# Side-chain choices in a nanobody against DnaK suppressor protein

The target is the DnaK suppressor protein from Planctomycetota.

Target sequence: MKNESLKKEELEQFRKELLALRERLSGNVRYLTQAALNQNEEGLAGRAGSSIHPAELGSDNYEQEFTLSLVENEKEVLERVDAALKAIEEGTYGKCEMCGQRIPKIRLKAIPYATTCVKCAEESERQASRSE

Starting nanobody, numbered sequentially rather than by an antibody scheme: QLQLVESGGGLVQAGGSMRLSCAASGSISGYIMGWHRQAPGKQRELVAAIVGDNPAYDDSVKGRFTISRDNTKNTVYLQMNSLKVEDTAVYYCARSPLYSFGPDYWGQGTQVTVSS

Computed backbone of the complex, before any changes:
């Protein structure tokens, strides 16, 4: 087997995984946003069908700040999921958007929404952490 | 600030088994944890990753390696069975935020040497 490009069956599997992840993340974002904005702490444990349950969040401002941090992170992942789905439609999925090289399949299996190889992803993180 | 410390490496005969551990000085809950390896003269490559409880493996190690995590101990494991000489490498543990898609912390690495 050549390890250069994704086969049609592999692209379909990744599309299904991305769509499932998209649906899950969209629900989590809505649920966590509602939890973060409520003044009343009673209402949200176990309500949504999401995989995130803030029942273990117990305190006032700390609970709200922690929940908002989760919402921000999942929104970023959701944006990358949408970008990956678009890349599948355009035939560019699996190519690093920074250097153009193939993203190893193991990386896509672990992170279907990855748009960069590990090396370029690390470079982006270093630049982001240094910006002021 | 976060430290990742690998242990468990060493010399093993081909066909043997070895278990690597990666202890984190802080929380790994909510992060992607991965094992990378670098053989002499080669680029570092991801061989196993775990997202939540969902593992993923490179084809060259699938069925032989098992990644797992214990979030209460902030530790990630790599069980390596049926080891081959080609598995000889320095193995690195890495942590990645879900949104960044790249490691934000690396361990120092542990040498695994598989002799024939």
């Amino acid at each position: 087997m050549k390890n250069e490009s994704l086969k049609k069956e592999e692209l379909e599997q990744f599309r299904k995984e991305l769509l499932a992840l998209r649906e899950r993340l969209s629900g989590n974002v809505r649920y966590l946003t509602q939890a973060a904005l409520n003044q009343n702490e009673e209402g949200l444990a176990g309500r949504a069908g999401s995989s995130i349950h803030p029942a273990e969040l117990g305190s006032d401002n700390y609970e709200q700040e922690f929940t908002l941090s989760l919402v921000e992170n999942e929104k970023e992942v959701l944006e990358r999921v949408d970008a990956a789905l678009k890349a599948i439609e355009e035939g560019t999925y699996g190519k690093c958007e920074m250097c153009g090289q193939r993203i190893p399949k193991i990386r896509l299996k672990a992170i279907p929404y990855a748009t960069t190889c590990v090396k370029c992803a690390e470079e982006s993180e270093r630049q982001a952490s240094r910006s002021e | 600030q976060l430290q990742l410390v690998e242990s468990g490496g060493g010399l093993v005969q081909a066909g043997g088994s070895m278990r690597l551990s990666c202890a984190a000085s802080g929380s790994i809950s909510g992060y992607i944890m991965g094992w990378h390896r670098q053989a002499p003269g080669k680029q570092r490559e991801l061989v196993a990753a775990i997202v939540g409880d969902n593992p993923a493996y490179d084809d060259s190690v699938k069925g032989r390696f098992t990644i797992s995590r214990d979030n209460t101990k902030n530790t990630v494991y790599l069980q390596m069975n049926s080891l081959k000489v080609e598995d000889t490498a320095v193995y690195y543990c890495a942590r990645s935020p879900l949104y960044s898609f790249g490691p934000d912390y690396w361990g120092q690495g542990t040498q695994v040497t598989v002799s024939s």

Every structure here is computed, and every verdict on binding is a prediction from a modelled interface, not a measurement.

## The middle of CDR3

Gly102Arg in the binder is predicted to weaken binding greatly. The glycine only grazes target Ala121 and Glu125, and with arginine the binder can no longer be placed reliably. A nearby glutamate might seem to invite a positive charge, but the long side chain probably fits poorly against this helix.

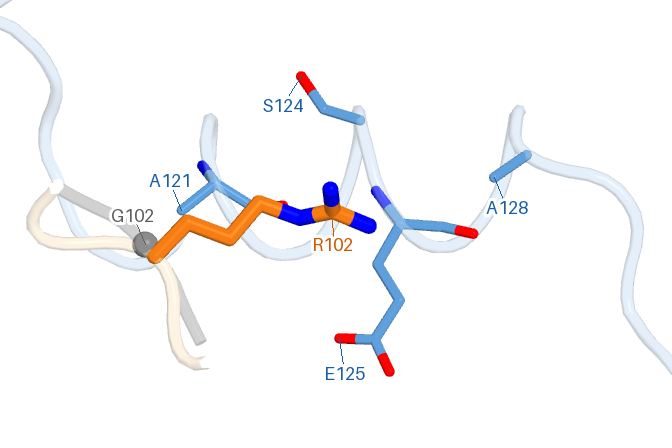
Gly102Arg beside target Ala121, Ser124, Glu125 and Ala128, with the old side chain gray, the new one orange and target residues blue. Only one of the repeated predictions is pictured each time, with dashes for its possible hydrogen bonds; the text follows the consensus of the predictions, so the two can differ.

The Phe101Asp mutant is probably a far worse binder than the start. The phenylalanine rests against target Arg80, Ile111 and Tyr113 and makes a backbone hydrogen bond to Arg107. Aspartate yields no dependable complex, plausibly because it gives up that packing and puts a charge where water has limited access.

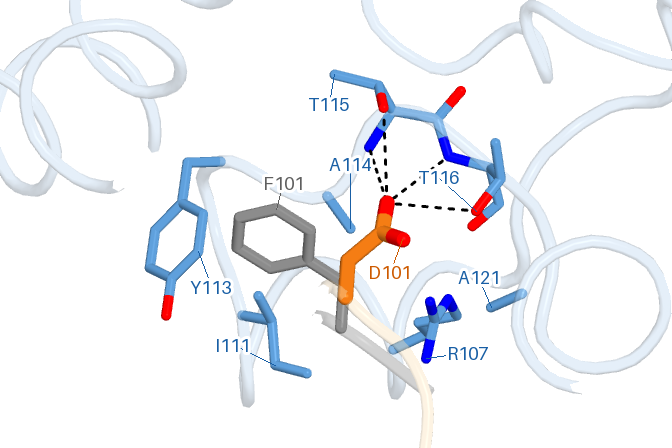
Phe101Asp among target Arg107, Ile111, Tyr113 and Ala114.

Ser100Gln likely disfavors complex formation, so the starting design remains the running best. Serine hydrogen-bonds to target Glu125, while the mutant has no well-defined binding mode. Glutamine can also donate hydrogen bonds, so the difficulty may be geometric.

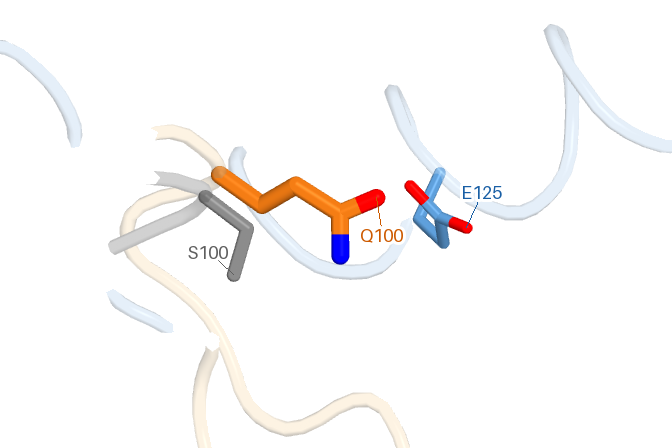
Ser100Gln next to target Glu125.

Swap in Phe101Leu and the nanobody is predicted to bind more strongly, making this mutant the running best. Leucine keeps the packing against target Arg80 and Tyr113 and the backbone bond to Arg107, while exchanging Ile111 for Ala114. A smaller, branched hydrophobic group seems to suit this site better than a flat ring.

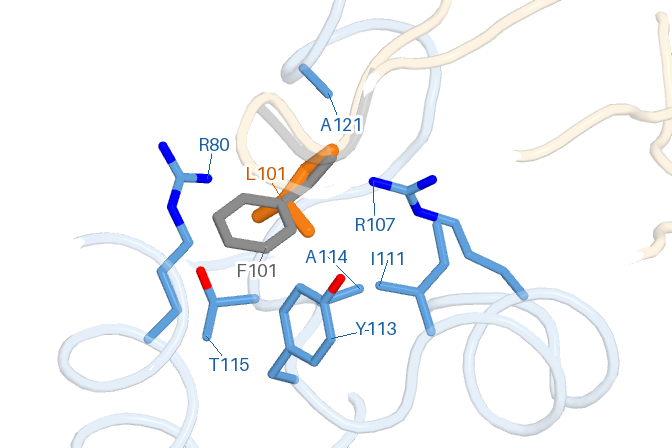
Phe101Leu among target Arg80, Arg107, Ile111, Tyr113 and Ala114.

## CDR2 alongside CDR3

Modelling says Ala56Leu/Leu101Phe weakens the interface. Binder Leu56 touches target Lys109 and Ala110, just as alanine does. The restored phenylalanine keeps target Arg80 and Arg107 but meets Ile111 in place of Tyr113 and Ala114. Elsewhere, binder Leu46 loses contact with target Arg107, and binder Asp59 loses its salt bridge to target Lys109. Undoing the previous gain could explain the decline, though Leu56 may contribute.

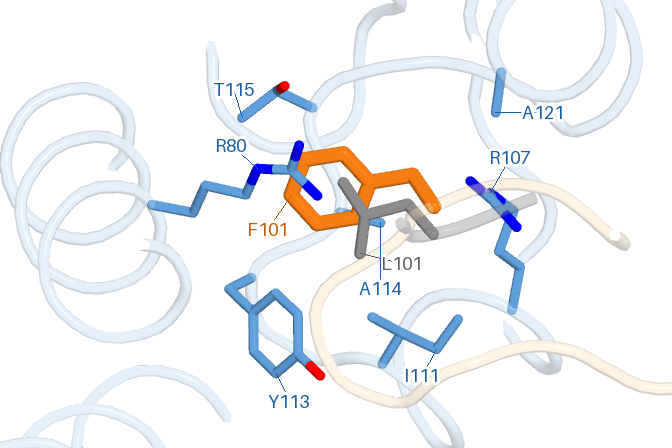
Leu101Phe among target Arg80, Arg107, Ile111, Tyr113 and Ala114.

Tyr57Phe/Gly102Asp in the binder is expected to weaken binding sharply. In the running best, Tyr57 brushes target Ile106 and Lys109, and Gly102 brushes target Ala121 and Glu122. The mutant cannot be positioned with confidence. Repulsion between the aspartate and the target's acidic helix is a reasonable guess, but its effect cannot be separated from removal of the tyrosine hydroxyl.

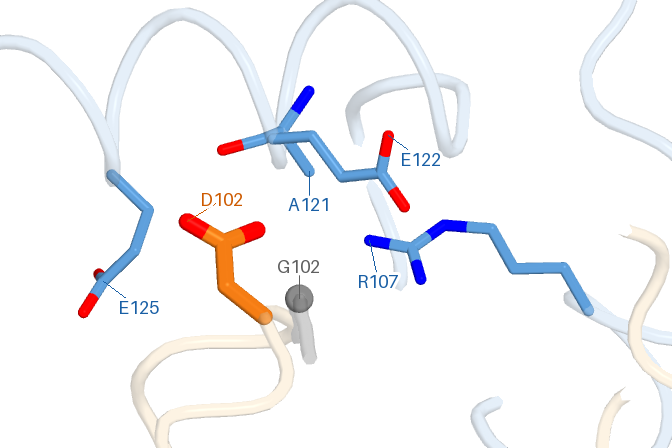
Gly102Asp near target Arg107, Ala121, Glu122 and Glu125.

Asp53Glu/Leu101Asp probably makes a much worse binder. Binder Asp53 has no consistent partner, whereas Leu101 lies against target Arg80, Tyr113 and Ala114. No trustworthy complex emerges for the mutant. Suspicion falls on Asp101, which also fares badly alone, and the effect of Glu53 stays unknown.

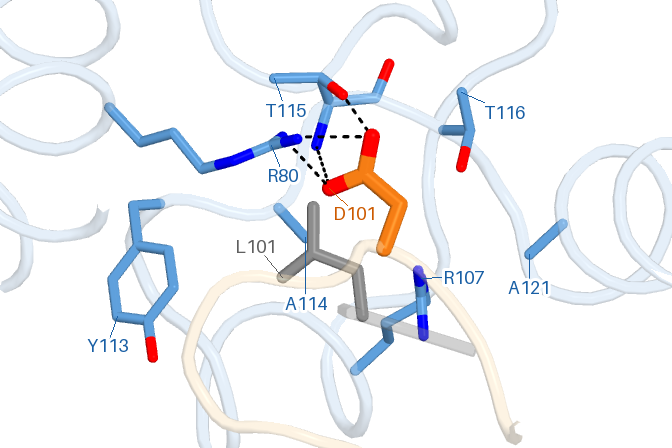
Leu101Asp among target Arg80, Arg107, Tyr113 and Ala114.

Tyr57Lys likely makes the complex less favorable. Both side chains only skim target Ile106 and Lys109, so the contacts do not explain the loss. A positive charge may be unwelcome near that target lysine, or the ring may support the nanobody's own structure.

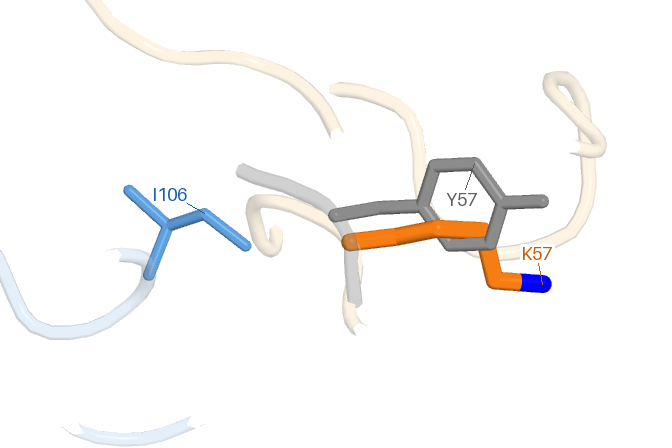
Tyr57Lys near target Ile106.

With Gly102Ala, the nanobody ends up a stronger predicted binder, and the substitution joins Leu101 in the running best. Glancing contact with target Ala121 and Glu122 becomes real packing, and the binder shifts on the target. The methyl group plausibly fills a small gap without the bulk or charge of arginine or aspartate. Alanine may also stiffen the loop, since it allows fewer backbone conformations than glycine.

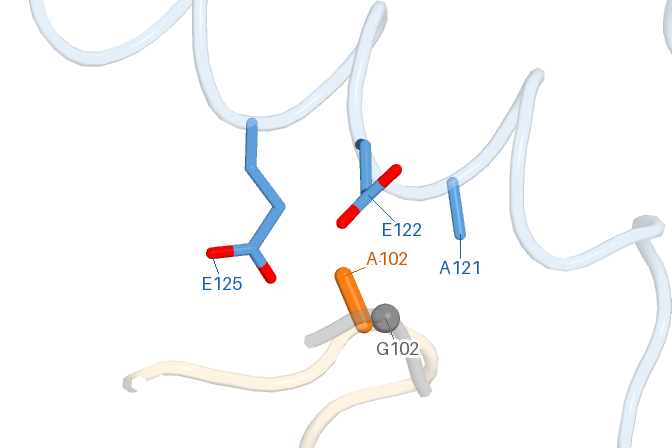
Gly102Ala beside target Ala121, Glu122 and Glu125.

## CDR2 at target Ile106

In the model, Asp58Ala weakens the interface greatly. Alanine still touches target Ile106, as the aspartate does, so that contact cannot account for the drop. The carboxylate may complement the positive charge of target Lys105 and Lys109, or help hold the binder's local shape.

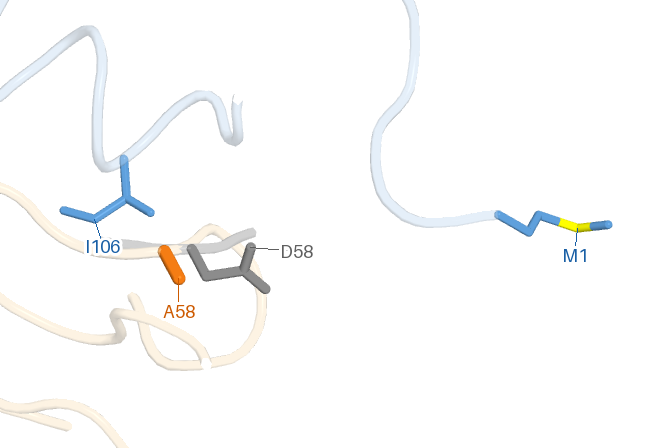
Asp58Ala near target Met1 and Ile106.

Asp58Leu in the binder also brings a large predicted loss of binding. Contact with target Ile106 again survives, while binder Pro103 parts from target Glu122. Small and large nonpolar replacements both do badly, which suggests that aspartate's charge or polarity matters even though its packing partner is hydrophobic.

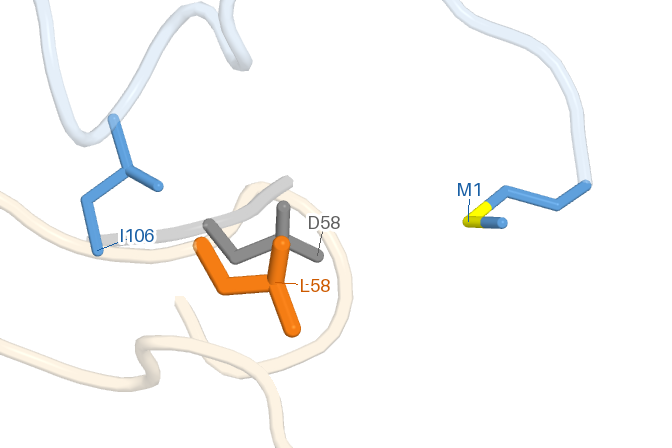
Asp58Leu near target Met1 and Ile106.

## Binder position 98 and the target surface around Ala110

The Ala56Val/Leu98Tyr mutant is probably a better binder, and both substitutions enter the running best. Tyrosine preserves leucine's backbone hydrogen bond to target Tyr113, adds packing against Glu74 and Val77, and hydrogen-bonds to Glu74. A ring with a polar tip seems well matched to this partly nonpolar, partly acidic patch.

In CDR2, valine covers target Lys109 and Ala110, where alanine in the preceding running best reaches only Lys109. Binder Tyr57 also gains a backbone hydrogen bond to target Lys109. Both sites gain contacts together, so neither substitution can take the credit alone.

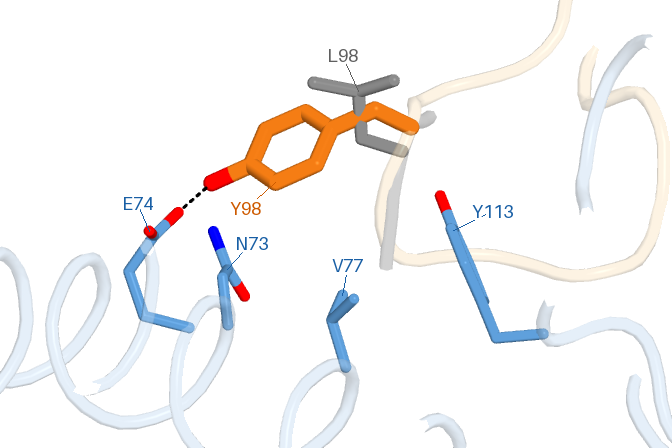
Leu98Tyr among target Asn73, Glu74, Val77 and Tyr113.

Tyr98Arg/Leu101Phe likely disfavors complex formation strongly. The backbone bonds to target Tyr113 and Arg107 persist, but the side-chain contacts disappear. Arginine loses target Glu74 and Val77, forming no salt bridge despite its charge, and phenylalanine loses leucine's packing against target Arg80, Tyr113 and Ala114. Backbone bonds apparently cannot compensate when both side chains disengage.

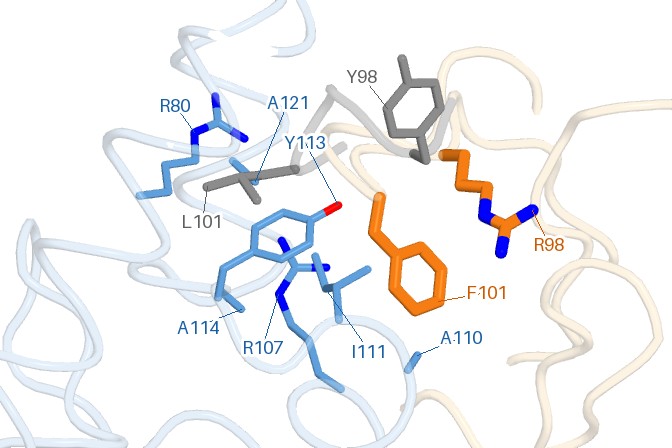
Leu101Phe and Tyr98Arg, shown with target Arg80, Arg107, Ile111, Tyr113 and Ala114.

Swap in Val51Leu/Tyr98Gln and predicted binding ends up far weaker. Binder Val51 rests on target Ala110, but the larger leucine finds no lasting contact. Glutamine retains the backbone bond to target Tyr113 and gives up tyrosine's interactions with Glu74 and Val77. Either loss, or both, could drive the result.

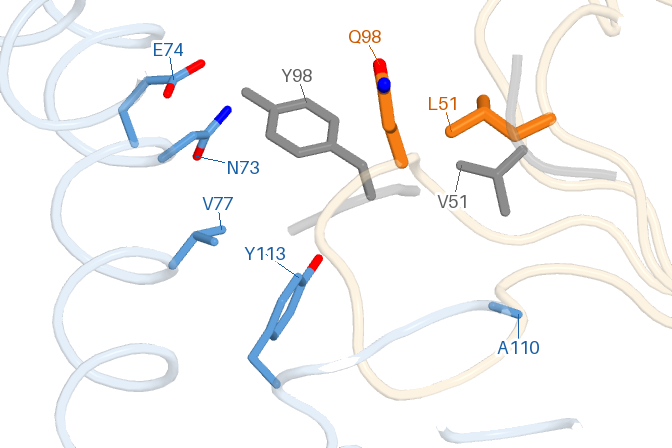
Tyr98Gln and Val51Leu, shown with target Asn73, Glu74, Val77, Ala110 and Tyr113.

## Target Lys109 and the acidic helix

Modelling says Val56Thr/Ser100Arg leaves the interface about as strong as before, and the running best is unchanged. Arginine replaces serine's hydrogen bond to target Glu125 with a salt bridge and packing. Threonine keeps valine's contact with target Lys109 but loses Ala110. Also gone are the backbone bond from binder Tyr57 to target Lys109 and the salt bridge from binder Asp59 to target Lys105. A gain in CDR3 may offset losses in CDR2, or both substitutions may matter little.

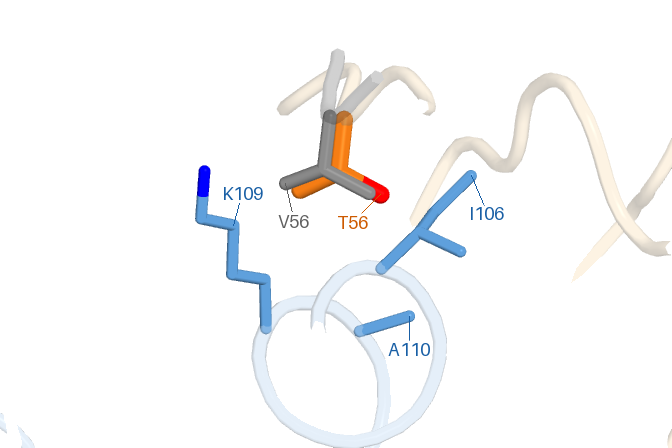
Val56Thr near target Ile106, Lys109 and Ala110.

Ala102Tyr in the binder is computed to weaken binding. Alanine fits against target Ala121, Glu122 and Glu125. Tyrosine covers target Val118, Ala121 and Glu122, and hydrogen-bonds to Glu122. However, binder Ser100 loses its bond to target Glu125, and binder Trp106 loses both its bond and its packing with target Glu122. The ring appears to gain its contacts by displacing its neighbors, and alanine stays.

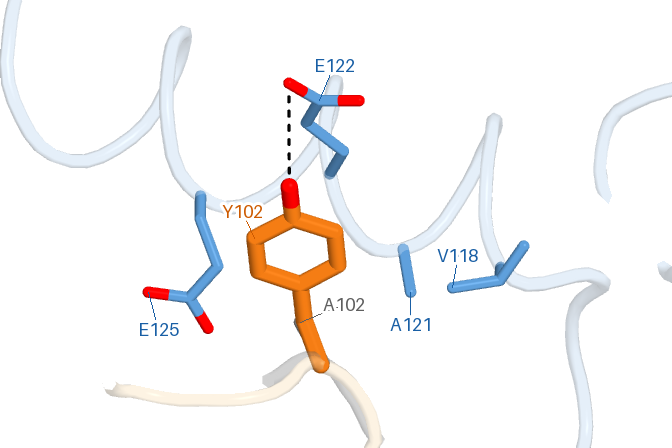
Ala102Tyr beside target Val118, Ala121, Glu122 and Glu125.

## The whole interface

The best design overall carries Ala56Val/Leu98Tyr/Phe101Leu/Gly102Ala. It is predicted to bind far better than the start, and its interface is modelled with confidence.

Final sequence: QLQLVESGGGLVQAGGSMRLSCAASGSISGYIMGWHRQAPGKQRELVAAIVGDNPVYDDSVKGRFTISRDNTKNTVYLQMNSLKVEDTAVYYCARSPYYSLAPDYWGQGTQVTVSS

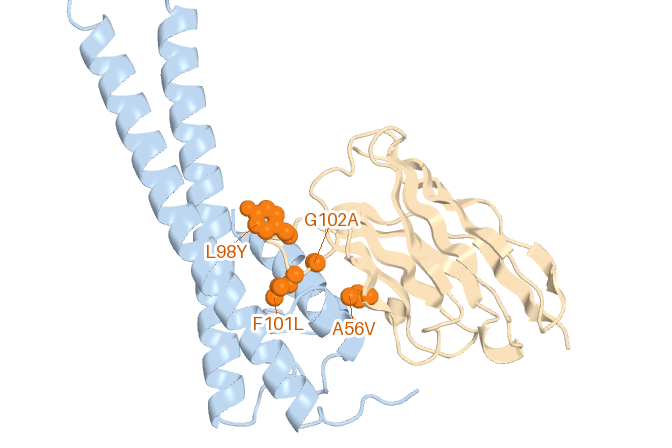
The final complex, with the target pale blue, the binder pale orange and side chains that differ from the start as orange spheres.

In CDR3, the predictions favor close fit over bulk. Binder position 101 does best with a branched hydrophobic leucine against target Arg80, Tyr113 and Ala114, and position 102 with a small alanine against the acidic helix. Tyrosine at 98, reaching target Glu74 and Val77, is favored together with valine at 56, over target Lys109 and Ala110. Binder Ser100 and Trp106 supply hydrogen bonds to target Glu125 and Glu122, respectively.

In CDR2, the predictions favor keeping Tyr57 and especially the acidic Asp58. The best design also retains Val51 against target Ala110, and Asp59 paired with target Lys105 and Lys109. The predictions argue against aspartate or phenylalanine at binder position 101, bulky or charged residues at 102, glutamine at 100, lysine at 57 and nonpolar replacements at 58. Arginine and glutamine at 98 also look unfavorable, though each is seen only alongside another substitution.